How does a binder hold a surface where oily side chains sit beside charged ones? The site considered here, on an HTH arsR-type domain-containing protein, mixes helices bearing phenylalanine, leucine and charges of both signs with an acidic loop. Covering the nonpolar parts pays, but polar groups that lose their water need new partners.

The target sequence is: MQRLAETFKVLGDSMRTKIIFALSQEELCICDIANLLGATKSAVSHQLRILRNMRLVKNRKEGKMVFYPLDDEHITNLFSECLRHVEEYD

The starting nanobody is: EVQLVESGGGLVQPGGSLRLSCAASGFEFLFYAMSWVRQAPGKGLEWIGRIGIAGSTDYNPSLQSLVTISRDNSKNTLYLQMNSLRAEDTATYYCARILNRTGRMDYWGQGTTVTVSS

Folding the sequences together gives this model.
Amino acid sequence: MQRLAETFKVLGDSMRTKIIFALSQEELCICDIANLLGATKSAVSHQLRILRNMRLVKNRKEGKMVFYPLDDEHITNLFSECLRHVEEYD
Amino acid sequence: EVQLVESGGGLVQPGGSLRLSCAASGFEFLFYAMSWVRQAPGKGLEWIGRIGIAGSTDYNPSLQSLVTISRDNSKNTLYLQMNSLRAEDTATYYCARILNRTGRMDYWGQGTTVTVSS
Repeated sequence: MQRLAETFKVLGDSMRTKIIFALSQEELCICDIANLLGATKSAVSHQLRILRNMRLVKNRKEGKMVFYPLDDEHITNLFSECLRHVEEYD
Repeated sequence: EVQLVESGGGLVQPGGSLRLSCAASGFEFLFYAMSWVRQAPGKGLEWIGRIGIAGSTDYNPSLQSLVTISRDNSKNTLYLQMNSLRAEDTATYYCARILNRTGRMDYWGQGTTVTVSS
């Protein structure tokens, strides 16, 4: 129960939610995420570290760019269900 | 509710150009990859291409010289620019929202019809 609550606490942040959702669409480097969110690279890097430690994203190197794909299919499915619920209300 | 409304279709002469628009509402447009698909009369669906949330594009190789997909996140609008149109480009053109990296399209517009005829 404690670990579940901690996971929801991490997911309950607006910026982390936006990052997870963006990565469910495509692999992005820090620069792309920063530009998408209107945030600094430093702020995005910090959030990605939190998400990686919680096993919500992962990284790999592909040439010159760093990509941050979503690591856990279960989290993606949870996110999709929550979005479906929210979109039902408008 | 999620809505996608295509516009800009009509009659155009062979060799002409046309830009289609897709107005999105009811969701955070900037966080979704988007796609264009067309259906010629009596034919199946033909994928045209997609544009990612970072602006990268991927096209059907048979159409890539003909089309350009772009997006304006400030207007929640997806665009399809078509050039050098031919009679075989006559079709209903749909925009669709891509759910995630699987490429699954979960919401579609009702379409806009393009007719290429002299």

All structures and changes in binding described here come from computation, not from laboratory measurement. Residues are numbered sequentially along each chain, not by an antibody scheme, and CDR1 to CDR3 are the nanobody's binding loops. Each mutant is compared with the baseline, the best design up to that point.

The binder's Gly52, in CDR2, only grazes the target's Glu26. Which word fits binding after changing glycine 52 to alanine: stronger or weaker?

Weaker, by prediction, and the mutant cannot be placed on the target with confidence. Alanine adds just a methyl group, so the position may be short of room, or may need a backbone shape that glycine adopts more easily.

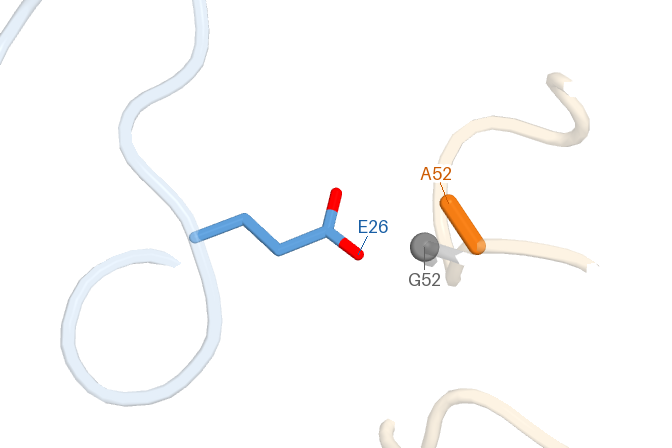
Glycine 52 to alanine beside the target's Glu26, with the old residue gray, the new one orange and the target blue. Dashes in these pictures mark polar contacts in a single prediction; a bond that most other predictions lack is treated as absent in the text.

In CDR1, the binder's Phe31 rests against the target's Lys18, Phe21, Leu36 and Leu37. Does changing phenylalanine 31 to leucine bring stronger binding?

No, predicted binding about matches the baseline. Leucine keeps Lys18 and Phe21 but no longer reaches the target's leucines. The binder's Glu28 gains a salt bridge to Lys18, while its Tyr32 loses a hydrogen bond to the target's Glu87. The gains and losses may offset each other, and phenylalanine stays.

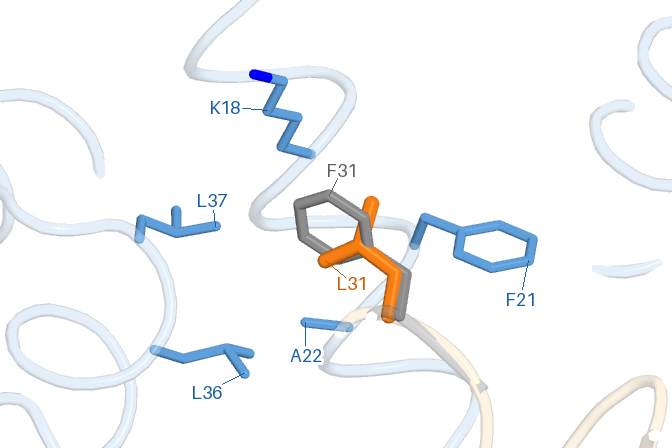
Phenylalanine 31 to leucine, with the target's Lys18, Phe21, Ala22, Leu36 and Leu37.

The binder's Tyr107, in CDR3, brushes the target's Glu87. Would changing tyrosine 107 to isoleucine make binding weaker or stronger?

Probably neither, as the predictions are roughly equal. Isoleucine makes no lasting contact, and the binder's Ala33 loses its backbone hydrogen bond to the target's Gln25. The tyrosine ring seems to contribute little, but a tie leaves the baseline as it is.

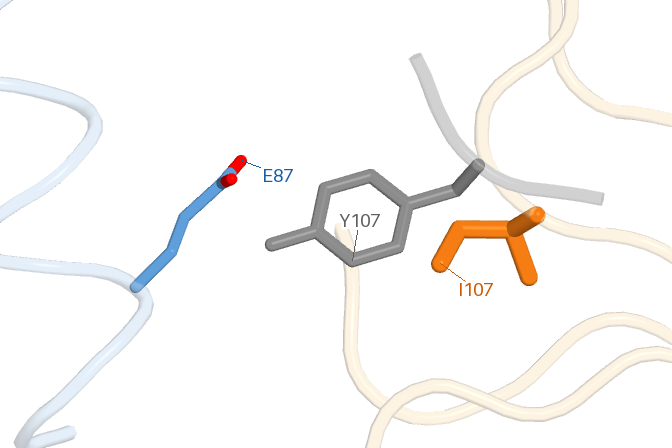
Tyrosine 107 to isoleucine near the target's Glu87.

The binder's Leu99, also in CDR3, hydrogen-bonds through its backbone to the target's Gln25. Does changing leucine 99 to tyrosine tend to improve binding or spoil it?

In the prediction it seems to do neither, and it is not kept. Tyrosine only skims the target's Gln25 and Ser80, and the binder's Ile53 loses contact with the target's Leu36. The larger side chain apparently finds little to grip.

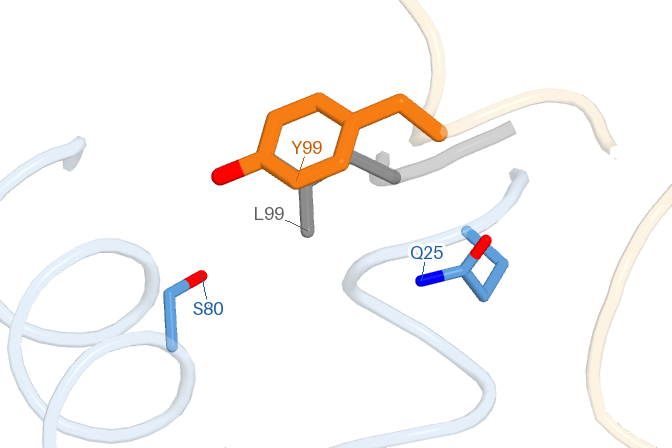
Leucine 99 to tyrosine, with the target's Gln25 and Ser80.

In CDR2, the binder's Ile53 nestles among the target's Ala22, Gln25, Glu26, Leu28 and Leu36, and its backbone hydrogen-bonds to Glu26. Does changing isoleucine 53 to arginine hurt or help?

It hurts predicted binding badly, and no reliable arrangement of the complex emerges. Although Glu26 offers an opposite charge, much of this niche is nonpolar, and it probably cannot house a long, charged side chain in place of a compact, oily one.

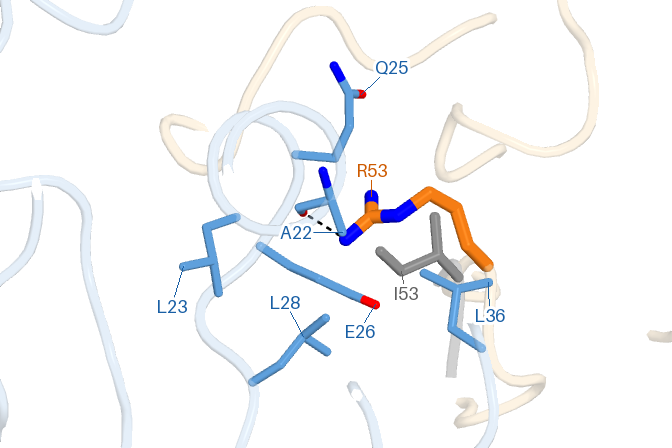
Isoleucine 53 to arginine among the target's Ala22, Leu23, Gln25, Glu26, Leu28 and Leu36.

Next along, the binder's Ala54 touches the target's Asp32 and makes a backbone hydrogen bond to Glu26. After changing alanine 54 to glycine, is the word for binding stronger or weaker?

Weaker is the prediction, with the binder's position left uncertain. Removing the methyl group takes away packing surface and loosens the backbone, either of which could unsettle CDR2.

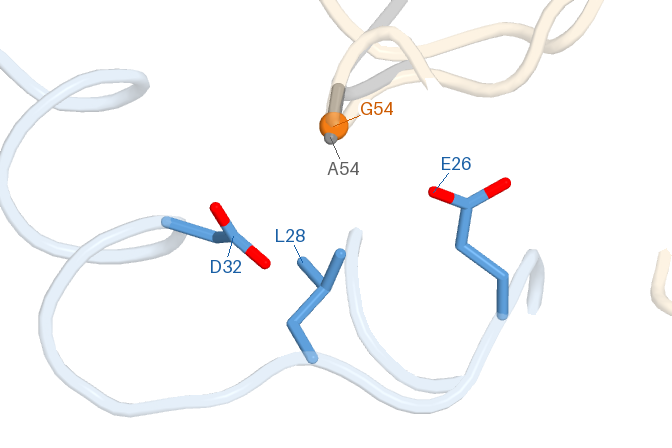
Alanine 54 to glycine, with the target's Glu26, Leu28 and Asp32.

The backbone of the binder's Ala33, in CDR1, hydrogen-bonds to the target's Gln25. Does changing alanine 33 to leucine produce stronger binding than the baseline's?

No, computed binding is about level, so alanine remains. Leucine lies against Gln25, and the binder's Ser56 gains a hydrogen bond to the target's Glu26. However, the binder's Ile53 loses its contact with Gln25, and its Leu99 and Arg101 lose backbone hydrogen bonds to the target's Gln25 and Ser24, respectively. The added bulk seems to trade old contacts for new.

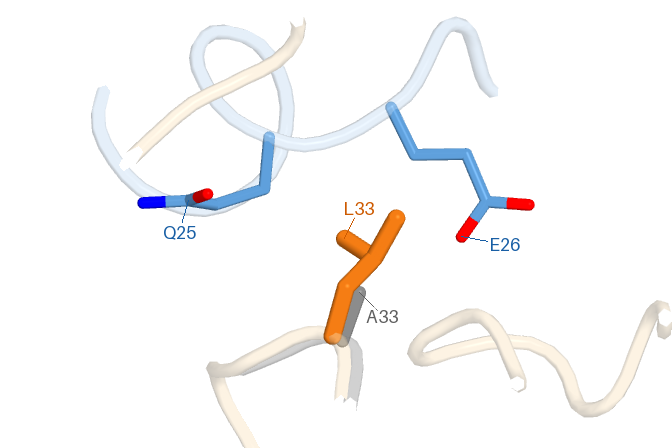
Alanine 33 to leucine beside the target's Gln25 and Glu26.

The binder's Ile53 fills the niche lined by the target's Ala22, Leu28 and Leu36, while Asn100 in CDR3 lightly meets the target's Ser24 and Gln25. Would changing isoleucine 53 to phenylalanine and asparagine 100 to glutamate make binding weaker or stronger?

Far weaker, the prediction suggests, and there is no trustworthy bound structure to inspect. The ring may be too bulky for the niche, or the glutamate may be unwelcome near the acidic loop. Their effects cannot be separated.

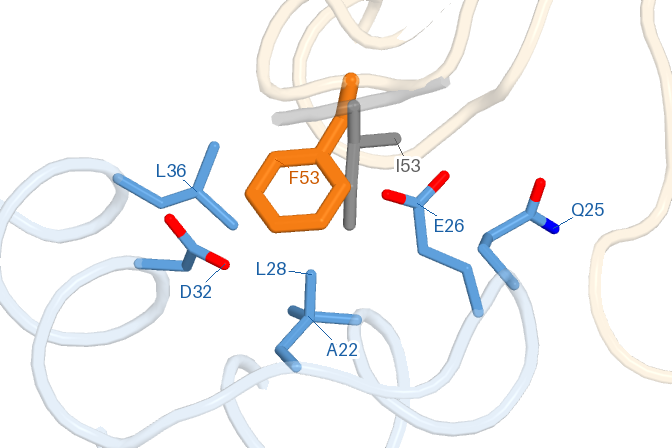
Isoleucine 53 to phenylalanine, with the mutant laid onto the earlier design's pose beside the target's Ala22, Gln25, Glu26, Leu28, Asp32 and Leu36.

The binder's Ser56, in CDR2, has only slight contact with the target's Glu26. Does changing serine 56 to arginine hurt binding or help it?

It helps predicted binding, and this mutant becomes the baseline. Arg56 has no steady partner in this structure, although the binder's Arg101 gains a salt bridge to the target's Asp72. A positive charge near the acidic loop may be favorable, but no direct contact at position 56 explains the gain.

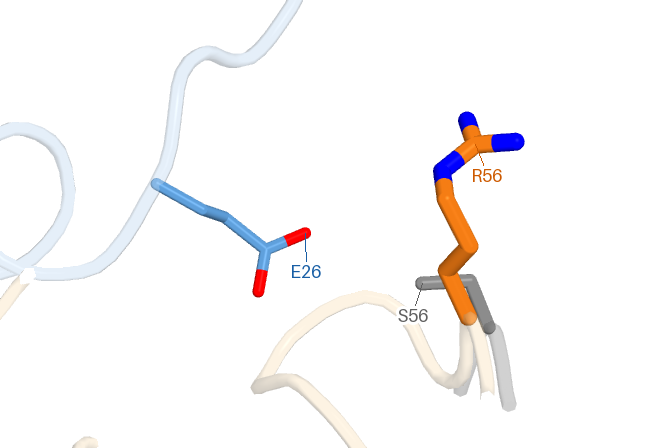
Serine 56 to arginine near the target's Glu26.

With Arg56 in place, the binder's Ala54 still sits against the target's Asp32. Does changing alanine 54 to arginine help or hurt?

It is predicted to hurt. Arg54 forms salt bridges with the target's Glu26 and Asp32 and leans on Leu28, and other contacts appear elsewhere. Yet the binder's Ile53 loses Leu28, and its Arg101 loses the bridge to Asp72. The new ion pairs may not repay the displaced packing. Since glycine also fares worse, a small side chain seems to suit this position.

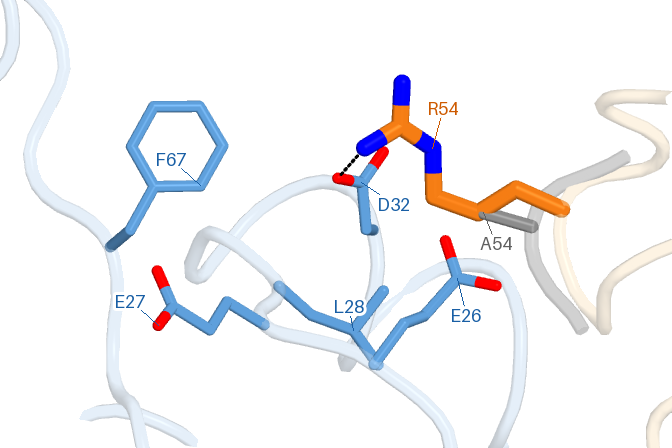
Alanine 54 to arginine, with the target's Glu26, Glu27, Leu28, Asp32 and Phe67.

The binder's Arg50, in CDR2, has no regular contact with the target, and its Ile98, in CDR3, just reaches the target's Gln25. Which describes binding after changing arginine 50 to histidine and isoleucine 98 to serine: stronger or weaker?

Weaker, as computed. Neither new residue gains a contact, while the binder's Arg101 loses its salt bridges to the target's Glu27 and Asp72. One or both original residues may support the loops indirectly, and both are retained.

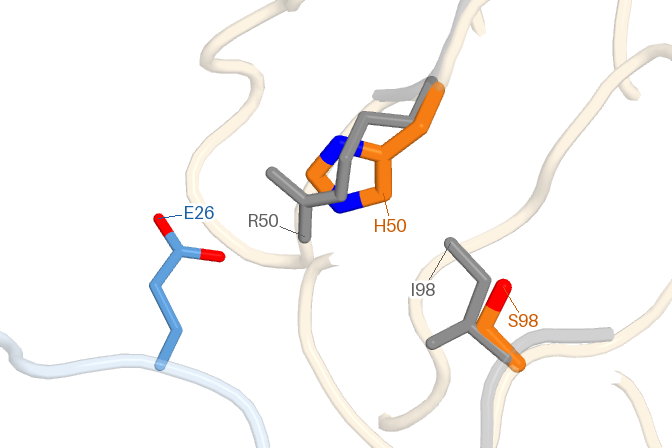
Arginine 50 to histidine and isoleucine 98 to serine, with the target's Glu26.

In CDR1, the binder's Tyr32 lies against the target's Phe21, and in CDR3 the backbone of Leu99 bonds to the target's Gln25. Does changing tyrosine 32 to lysine together with leucine 99 to glutamine strengthen binding?

No, predicted binding weakens sharply, and the mutant has no dependable placement. A charged lysine is plausibly a poor neighbor for Phe21, but glutamine also removes nonpolar surface, so neither replacement can be singled out.

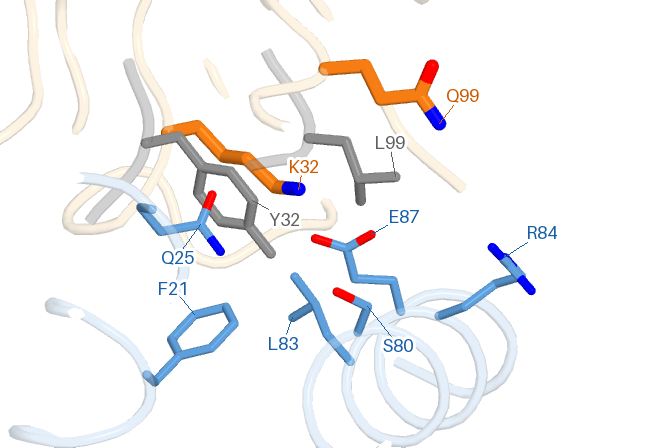
Tyrosine 32 to lysine and leucine 99 to glutamine, with the target's Phe21, Gln25, Ser80, Leu83, Arg84 and Glu87.

The binder's Arg104, in CDR3, sits close to another positive charge, the target's Arg84. Would changing arginine 104 to lysine give weaker or stronger binding?

Probably neither, since the modelled binding is much the same. Lysine makes no persistent contact with the target. It preserves the positive charge, which may be why so little changes, and the baseline keeps arginine.

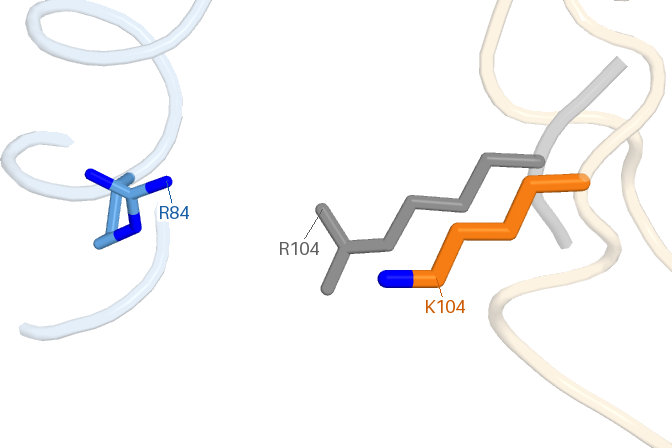
Arginine 104 to lysine near the target's Arg84.

The binder's Leu99 still offers its backbone to the target's Gln25. Now that Arg56 is present, does changing leucine 99 to tyrosine tend to improve or spoil binding?

Again the prediction points to neither. This time tyrosine preserves the backbone bond and settles against the target's Ser80, but the extra contact brings no clear benefit, so leucine stays. A backbone interaction can plausibly be supplied by either residue.

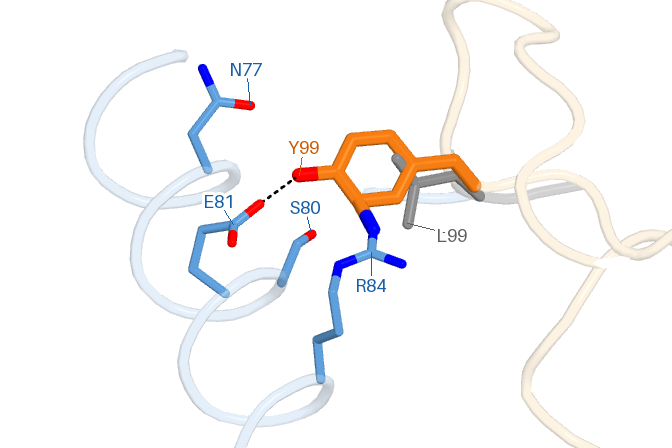
Leucine 99 to tyrosine, with the target's Asn77, Ser80, Glu81 and Arg84.

The binder's Gly52 remains in faint contact with the target's Glu26. Does changing glycine 52 to histidine hurt or help?

It hurts, according to the prediction. Histidine both touches Glu26 and hydrogen-bonds to it, but the binder's CDR3 pays: Leu99 loses its backbone bond to the target's Gln25, and Arg101 loses the target's Ser24 and Asp72. With alanine also unfavorable, a side chain here may disturb how the loops sit, even when it finds a partner.

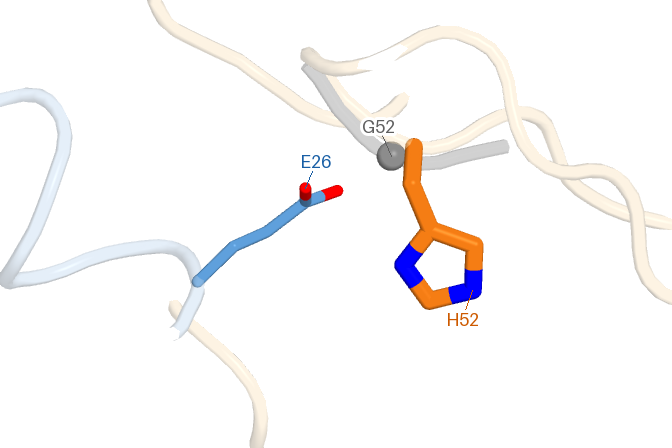
Glycine 52 to histidine beside the target's Glu26.

The ring of the binder's Tyr32 rests on the target's Phe21. For tyrosine 32 to leucine, which word fits the binding: stronger or weaker?

Stronger, by prediction, and Leu32 joins Arg56 in the baseline. Leucine keeps the contact with Phe21. In CDR3, Leu99 now touches the target's Ser80 and Asn100 hydrogen-bonds to it, while Arg101 lets go of the target's Glu26 and Glu27. A smaller nonpolar side chain may cover Phe21 while letting CDR3 settle toward the helix that carries Ser80.

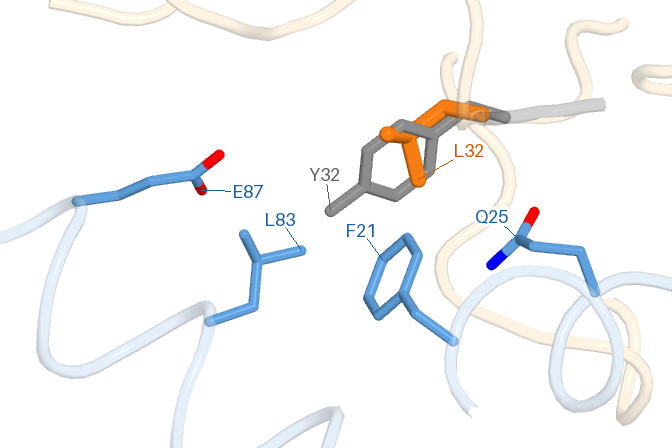
Tyrosine 32 to leucine, with the target's Phe21, Gln25, Leu83 and Glu87.

The binder's Phe31 still covers the target's Lys18, Phe21, Leu36 and Leu37. Does changing phenylalanine 31 to methionine lead to stronger binding?

No, expected binding is on a par with the baseline. Methionine keeps those contacts and adds the target's Ala22, but it is not carried forward. Taken with the leucine result, this suggests that the patch accepts sizeable nonpolar side chains without requiring a ring.

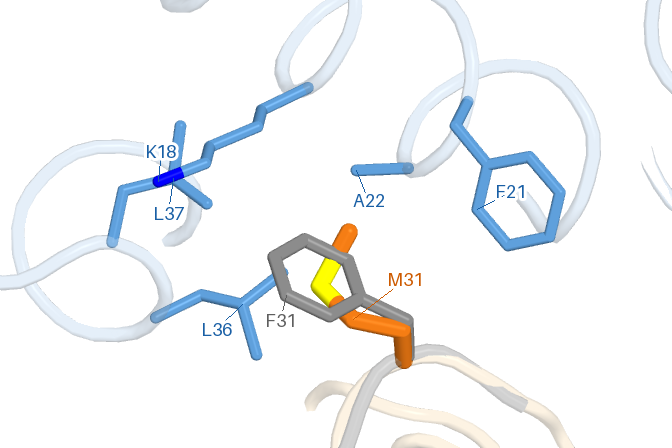
Phenylalanine 31 to methionine among the target's Lys18, Phe21, Ala22, Leu36 and Leu37.

In CDR3, the binder's Arg101 lies along the target's Ser24 and Gln25, with a backbone-to-backbone hydrogen bond to Ser24, while the binder's Arg104 now has no steady partner. Would changing arginine 101 to isoleucine and arginine 104 to glutamate make binding weaker or stronger?

Most likely stronger, says the prediction, and both replacements are kept. Ile101 preserves the backbone bond and touches the target's Gln25 and Glu26. Glu104 forms a salt bridge with the target's Arg84, and the binder's Ile98 gains a backbone hydrogen bond to Gln25. Reversing the charge opposite Arg84 is a plausible cause, consistent with lysine making no difference, but neither replacement is tested alone.

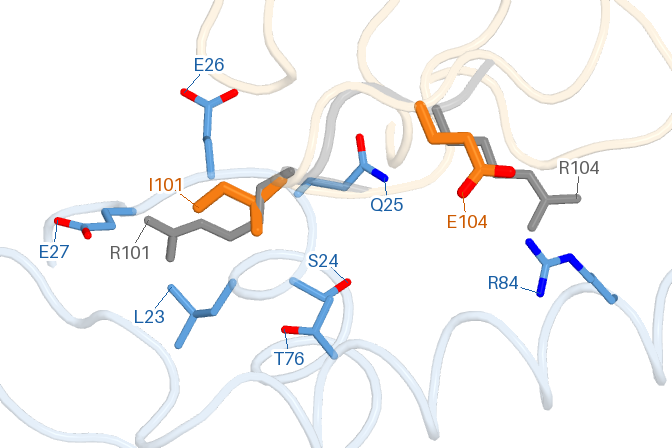
Arginine 101 to isoleucine and arginine 104 to glutamate, with target residues including Ser24, Gln25, Glu26, Thr76 and Arg84.

That mutant is the best design overall: EVQLVESGGGLVQPGGSLRLSCAASGFEFLFLAMSWVRQAPGKGLEWIGRIGIAGRTDYNPSLQSLVTISRDNSKNTLYLQMNSLRAEDTATYYCARILNITGEMDYWGQGTTVTVSS

It carries tyrosine 32 to leucine, serine 56 to arginine, arginine 101 to isoleucine and arginine 104 to glutamate. Its predicted binding is far better than the starting design's, and its interface is modelled with moderate confidence. In this complex, Arg56 does form salt bridges with the target's Glu26 and Asp32.

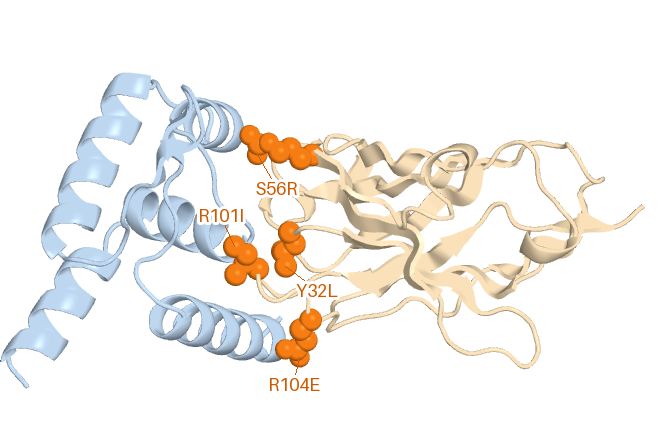
The final complex, with the target pale blue, the binder pale orange and the side chains that differ from the start as orange spheres.

What, then, does this target want from a binder?

The predictions favor a nonpolar center. Binder position 31 takes phenylalanine, methionine or leucine against the target's Lys18 and Phe21, position 32 does better with leucine than tyrosine, and Ile53 suits the niche by the target's Ala22 and Leu28. Around these, the backbones of binder residues 33, 53, 98, 99 and 101 hydrogen-bond to the target's stretch from Ser24 to Glu26, so loop shape appears to matter too. Complementary charges complete the favored design: Arg56 near the target's Glu26 and Asp32, and Glu104, introduced together with Ile101, opposite the target's Arg84.

The predictions argue against adding a side chain at binder position 52, trading Ala54 for glycine or arginine, and putting arginine at 53. Phenylalanine at 53 with glutamate at 100, lysine at 32 with glutamine at 99, and histidine at 50 with serine at 98 are disfavored as pairs. A new hydrogen bond or salt bridge is not enough by itself, and is best weighed against what the rest of the interface gives up.